A surface that sets arginines beside exposed prolines asks two things of a binder: it must accommodate long, positively charged side chains and also cover small nonpolar rings. The site examined here, on a helix-hairpin-helix domain-containing protein from Ideonella, posed this problem for a nanobody. All structures and binding outcomes described below were computed, and none was measured.

Target sequence: MKRRHWLVGCLACPVALCAAEATLEVNQANQAELEMLPGVGPALSEAILAERRRGGPFPDWRALQRRVKGLGPATARRLSQAGLRVNGVAY

Starting nanobody sequence: EVQLVESGGGLVQAGGSLRLSCVASGIGANIDYMAWYRQPPGNERDWVATIEDDATLYADSVKGRFTVSRDNAKNTLYLQMNSLEPEDTATYYCWDIEKKIWGQGTLVTVSS

In silico complex, binder last:
């Protein structure tokens, strides 16, 4: 009886997800994921998504901050500390 | 008023190469924050590549085959397209991200 994936998967899944989900990639995030970040409401999340659609993915943090209003240095630092990444790179 | 004019499109056989140009002209023209898009026949415009200052990104479908670059002295953005495939057939547009201006487009047709 070695087909008990549900027991092992359930235990590993919650722990692995908590450990593995320390970061969020801005170029792949959806609106709900962005809004889970501290200080990110609908206005900011919608602005990020709109700029990503219109100008394509953000190549770095400078591009993100340039294209999206409201992402000053303090906000960028806070979001990066909460796990936000641009192409895997922290602020 | 800033204008963007693409050129360099044409008919090419699969496996071939083309170099597209996008010239920015007018008062305040620059090419600091630019992207390439393409519109395949009967489809919506798809993002191809971005160049913002010295940072570049490419769509997965073109990575390794296409290269974006620019010549600031000529206010000209380039897209070097190598190893072209029939799926690359589209009208190619340059896009000024900051000024929100589209070029007129240049048609690329890749025959098999």
């Amino acid at each position: 009886m070695k087909r008990r994936h549900w027991l092992v998967g359930c235990l590993a899944c919650p722990v692995a997800l908590c450990a593995a989900e320390a970061t969020l990639e801005v170029n792949q995030a959806n609106q709900a994921e962005l809004e889970m970040l501290p200080g990110v409401g609908p206005a900011l999340s919608e602005a990020i998504l709109a700029e990503r659609r219109r100008g394509g993915p953000f190549p770095d943090w400078r591009a993100l901050q340039r294209r999206v209003k409201g992402l000053g240095p303090a906000t960028a630092r806070r979001l990066s500390q909460a796990g936000l990444r641009v192409n895997g790179v922290a602020y | 008023e800033v204008q963007l004019v693409e050129s360099g499109g044409g008919l090419v056989q699969a496996g071939g190469s083309l170099r597209l140009s996008c010239v920015a002209s007018g008062i305040g023209a620059n090419i600091d924050y630019m992207a390439w898009y393409r519109q395949p026949p009967g489809n919506e415009r798809d993002w191809v590549a971005t160049i913002e200052d010295d940072a570049t990104l490419y769509a997965d479908s073109v990575k390794g085959r296409f290269t974006v670059s620019r010549d600031n002295a000529k206010n000209t953005l380039y897209l070097q397209m190598n190893s072209l495939e029939p799926e690359d057939t589209a009208t190619y547009y340059c896009w000024d991200i900051e000024k929100k201006i589209w070029g007129q487009g240049t048609l690329v047709t890749v025959s098999s």

Residues were numbered sequentially along each chain, without an antibody numbering scheme. The target presented Arg54, Arg62, Arg66 and Arg67 on helices, and Pro57 and Pro59 in the intervening loop. Every mutation was made in the binder, on the current lead, which at first was the starting design.

Trial 1 combined Ala55Gln in CDR2 with Ile97Leu in CDR3, and predicted affinity fell. Binder Ala55 had rested against target Pro59, while Ile97 had contacted target Gly55 and Arg67 and hydrogen-bonded through its backbone to Arg54. The variant could not be placed reliably, and neither mutation could be singled out as the cause.

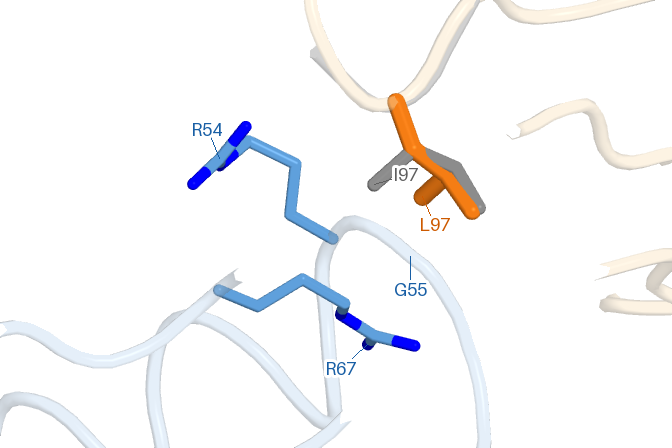
Ile97Leu overlaid on the earlier pose, with the old side chain gray, the new one orange, and target Arg54, Gly55 and Arg67 blue. These views use one predicted model apiece and draw its polar contacts as dashes; the text goes by what most predictions agree on, which may be fewer bonds.

Trial 2 introduced Trp95Tyr in CDR3, and predicted affinity rose sharply, making this variant the current lead. The tryptophan had lain against target Arg54 and hydrogen-bonded to its backbone, whereas the tyrosine only grazed Arg54 and Gly55. The smaller ring may have fitted more easily, but these sparser contacts did not explain the gain.

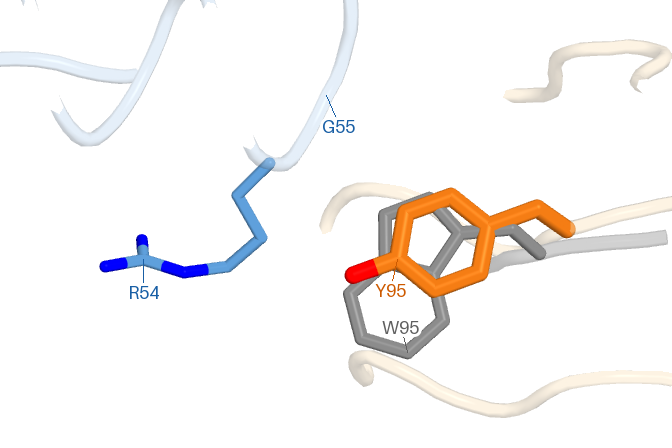
Trp95Tyr beside target Arg54 and Gly55.

In trial 3, Glu52Gln in CDR2 scored far below the current lead. The glutamate had leaned on target Pro59 and formed salt bridges with Arg66 and Arg67; with glutamine, no dependable binding mode emerged. Because the amide kept nearly the same size and shape, the missing negative charge was the likely cause.

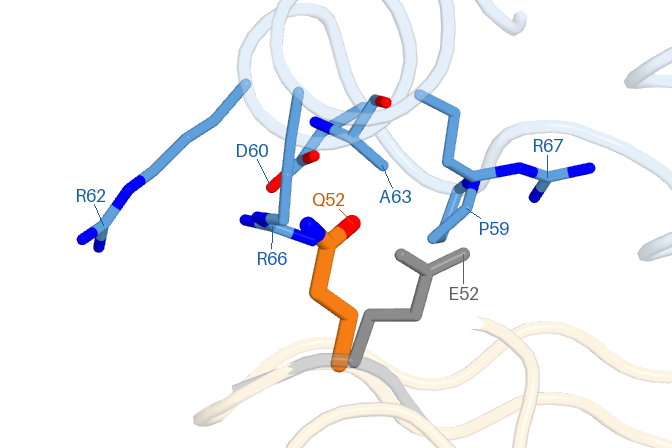
Glu52Gln overlaid on the earlier pose, near target Pro59, Arg66 and Arg67.

Trial 4 tested the neighboring Asp53Asn, and predicted affinity fell steeply. The aspartate's salt bridges with target Arg62 and Arg66 gave way to a glancing contact with Arg62. A neutral amide was apparently a poor substitute for a carboxylate facing this basic helix.

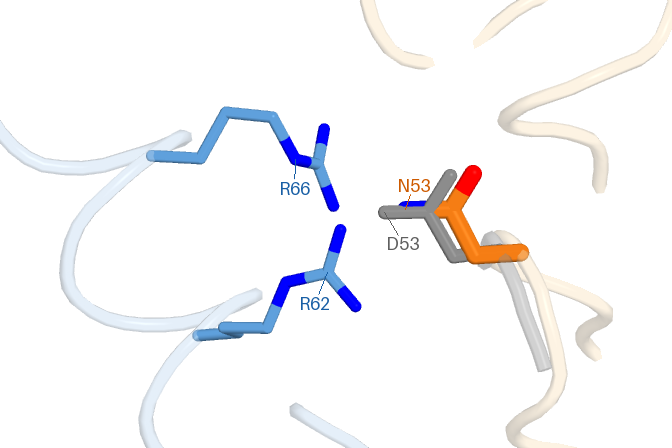
Asp53Asn beside target Arg62 and Arg66.

Leu57Arg, the CDR2 mutation of trial 5, scored far below the current lead. The leucine had covered target Pro57 and Pro59, and the variant had no well-defined placement. Arginine probably spoiled a nonpolar match while bringing positive charge toward an already basic surface.

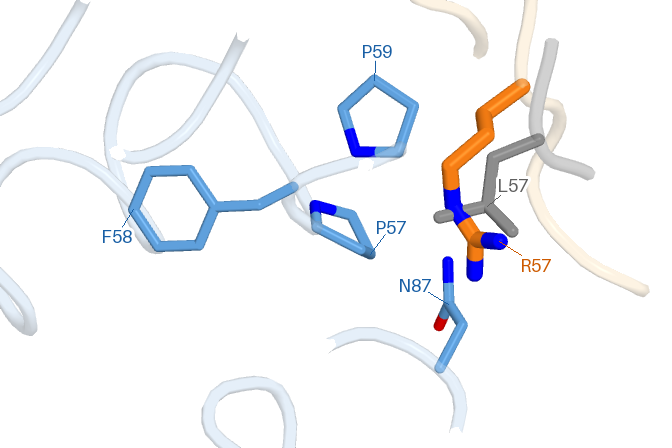
Leu57Arg with target Pro57, Phe58, Pro59 and Asn87.

With Tyr33Lys in CDR1, trial 6 produced a large fall in predicted affinity. The tyrosine had lain against target Arg66, and no reliable complex was obtained with lysine. Aromatic rings pair well with arginine, whereas another cation would be expected to repel it.

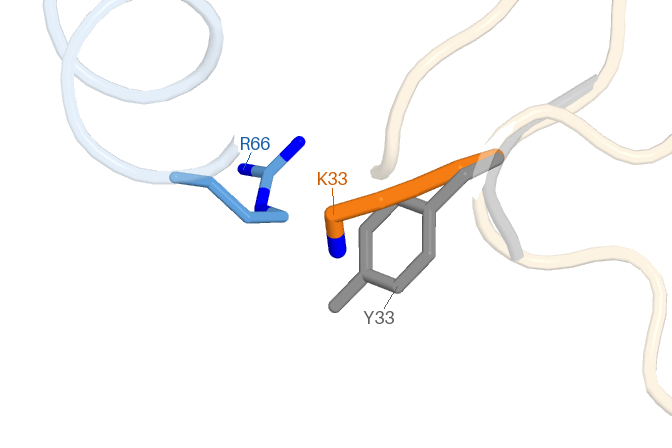
Tyr33Lys overlaid on the earlier pose, beside target Arg66.

Trial 7 made Glu98Asp in CDR3, which scored above the current lead and replaced it. The glutamate had made no persistent target contact, but the aspartate formed a salt bridge with target Arg66. Meanwhile, binder Asp53 lost its own bridge to Arg66, and binder Leu57 gained contact with target Asn87. Since the charge was unchanged, the benefit plausibly came from where the shorter side chain held its carboxylate.

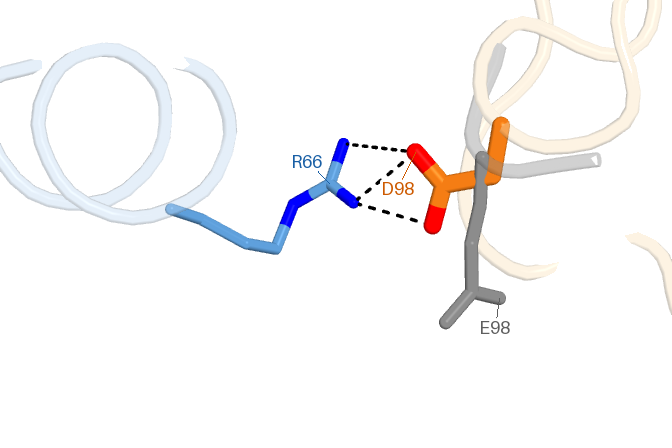
Glu98Asp beside target Arg66.

In trial 8, Asp54Glu in CDR2 left predicted affinity essentially unchanged and was not retained. Neither acid engaged the target consistently, so the extra methylene seemingly had little to alter.

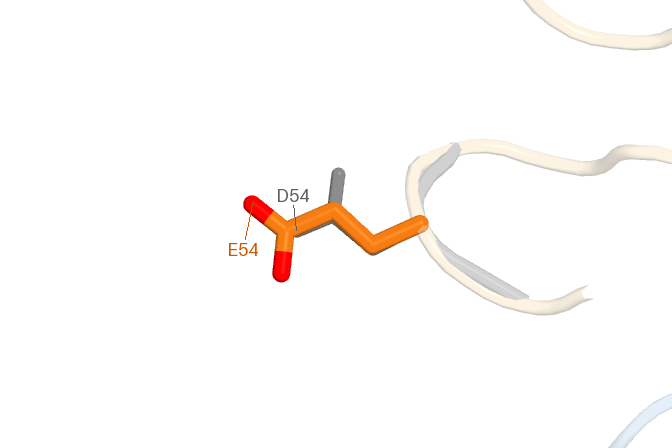
Asp54Glu, with no target residue near enough to draw.

Trial 9 examined Ile97Val in CDR3, and predicted affinity fell markedly. In the current lead, the isoleucine sat against target Arg67; the valine variant could not be positioned with confidence. Valine preserved the branching but lacked one carbon, suggesting that isoleucine's full reach mattered for this fit.

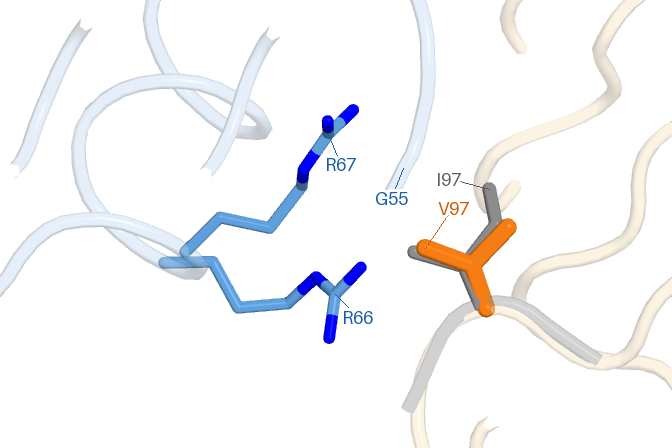
Ile97Val overlaid on the earlier pose, near target Gly55, Arg66 and Arg67.

Trial 10 repeated Tyr33Lys, now with binder Asp98 present, and the variant scored far below the current lead. The ring that contacted target Arg66 was again removed, and the binding mode again became uncertain. The newer salt bridge to that arginine evidently did not make lysine tolerable.

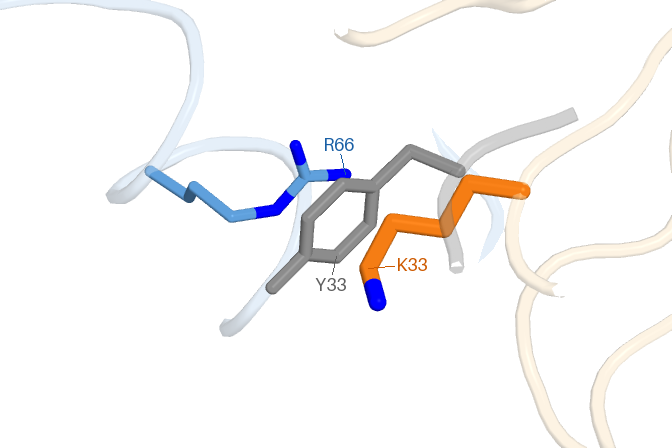
Tyr33Lys beside target Arg66.

Lys99Arg in CDR3, tested in trial 11, scored about level with the current lead, which was kept. The exchange preserved the positive charge, and neither side chain had a lasting partner on the target.

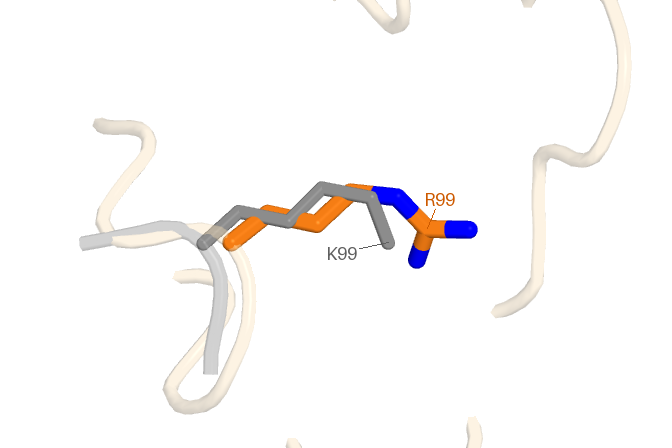
Lys99Arg, with no target residue close enough to show.

Trial 12 paired Glu52Lys in CDR2 with Asp98Leu in CDR3, and predicted affinity fell sharply. Binder Glu52 had bridged to target Arg66 and Arg67, and binder Asp98 to Arg66. Neither replacement held a stable contact, and the nanobody adopted a different pose. Reversing one charge and removing another probably undid the electrostatic match, although their separate effects were not resolved.

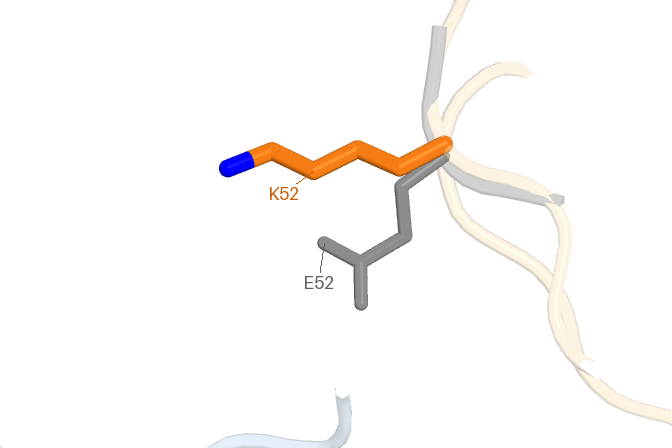
Glu52Lys with the old binder overlaid on the new pose and no target residue near enough to draw.

In trial 13, Ala55Ser in CDR2 together with Ile97Leu in CDR3 scored far below the current lead. The original residues had contacted target Pro59 and Arg67, respectively, and the variant lacked a trustworthy placement. Leucine's different branching was a plausible cause here and in trial 1, but binder position 55 had changed both times.

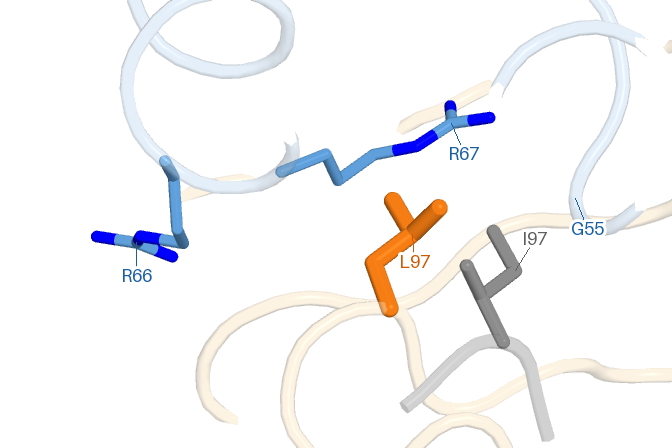
Ile97Leu near target Gly55, Arg66 and Arg67.

Trial 14 introduced Glu52Asp in CDR2, and predicted affinity fell steeply. The glutamate had touched target Pro59 while reaching Arg66 and Arg67, whereas aspartate yielded no convincing complex. Taken with trial 3, this implied that the position needed length as well as charge.

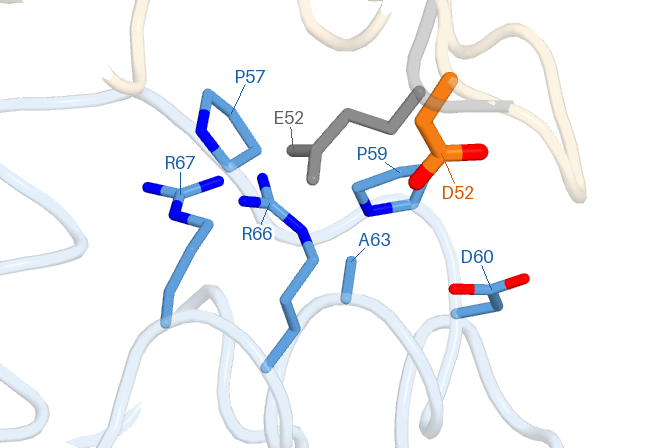
Glu52Asp overlaid on the earlier pose, near target Pro59, Arg66 and Arg67.

Glu52Asp and Asp53Leu, combined in trial 15, scored far below the current lead. Besides shortening the acid that met target Arg66 and Arg67, this removed the carboxylate paired with target Arg62, and the pose was unresolved. Glu52Asp alone had already caused a large fall, so the leucine's contribution remained unknown.

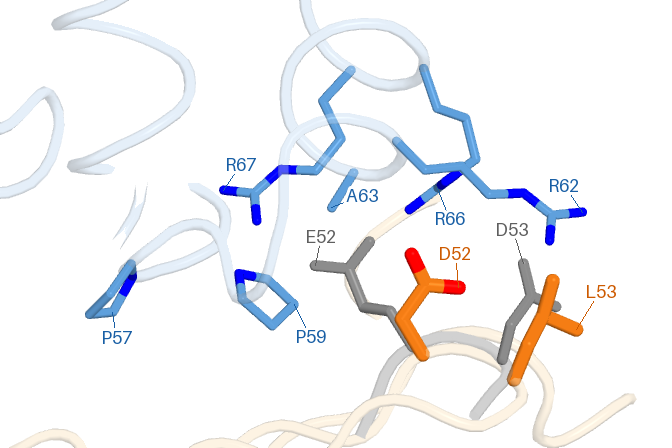
Glu52Asp and Asp53Leu overlaid on the earlier pose, near target Pro59, Arg62, Arg66 and Arg67.

Trial 16 tested Leu57Asn in CDR2, and predicted affinity fell heavily. The leucine had spanned target Pro57, Pro59 and Asn87, and the variant found no clear seat on the target. Poor results with both arginine and neutral asparagine pointed to the loss of nonpolar surface as a shared cause.

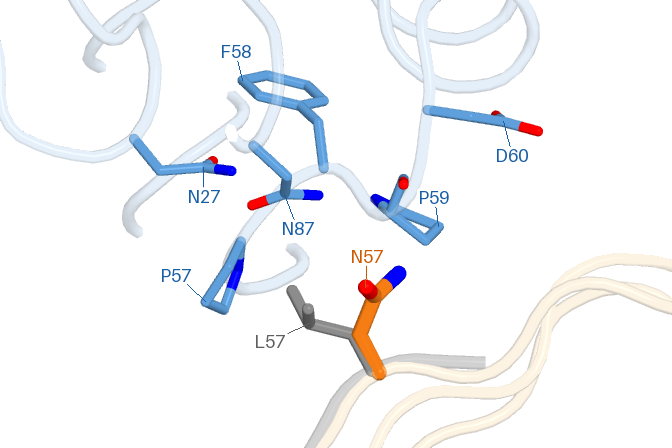
Leu57Asn overlaid on the earlier pose, near target Pro57, Pro59 and Asn87.

Trial 17 combined Asn30Ser in CDR1 with Lys100Asn in CDR3; predicted affinity rose, and both were retained. Binder position 30 had no regular target contact before or after. The lysine had pressed against target Arg54, putting like charges close together, while asparagine only brushed it. Relief of that repulsion was a reasonable explanation, but neither mutation was tested alone.

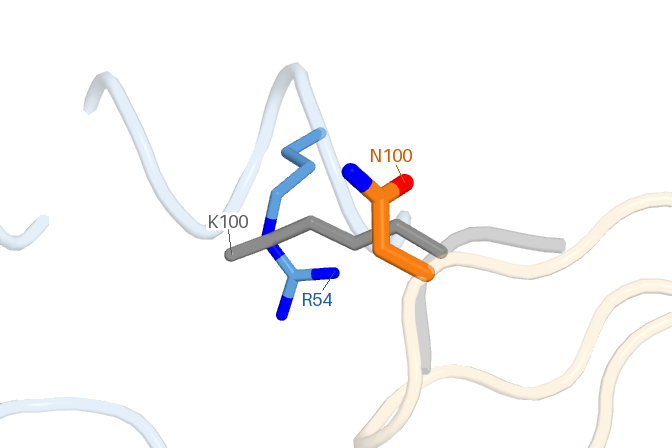
Lys100Asn beside target Arg54.

The best design overall carried Asn30Ser, Trp95Tyr, Glu98Asp and Lys100Asn and scored far above the starting nanobody. Its interface was predicted with confidence, and in it both Tyr95 and the Ile97 backbone of the binder hydrogen-bonded to target Arg54.

Final nanobody sequence: EVQLVESGGGLVQAGGSLRLSCVASGIGASIDYMAWYRQPPGNERDWVATIEDDATLYADSVKGRFTVSRDNAKNTLYLQMNSLEPEDTATYYCYDIDKNIWGQGTLVTVSS

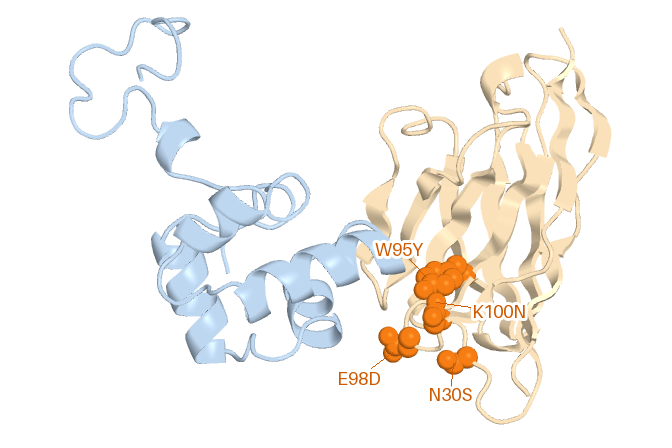
The whole final complex, with the target pale blue, the binder pale orange, and side chains that differ from the start as orange spheres.

The predictions favored a binder that met the target's arginines with precisely placed acids: glutamate at position 52 for Arg66 and Arg67, aspartate at 53 for Arg62, and aspartate at 98 for Arg66. Around these, they favored binder Tyr33 against target Arg66, isoleucine at 97 against Arg67, and tyrosine over tryptophan at 95 beside Arg54. The target's prolines were covered by the largely nonpolar surfaces of binder Trp47, Thr50, Ala55 and Leu57, of which only Leu57 was tested alone. A neutral residue at binder position 100 was possibly helpful, while conservative exchanges at 54 and 99 made little difference. The changes to avoid were neutralizing the acids at 52 or 53, shortening the side chains at 52 or 97, placing a polar residue at 57, and introducing positive charge beside the target's arginines.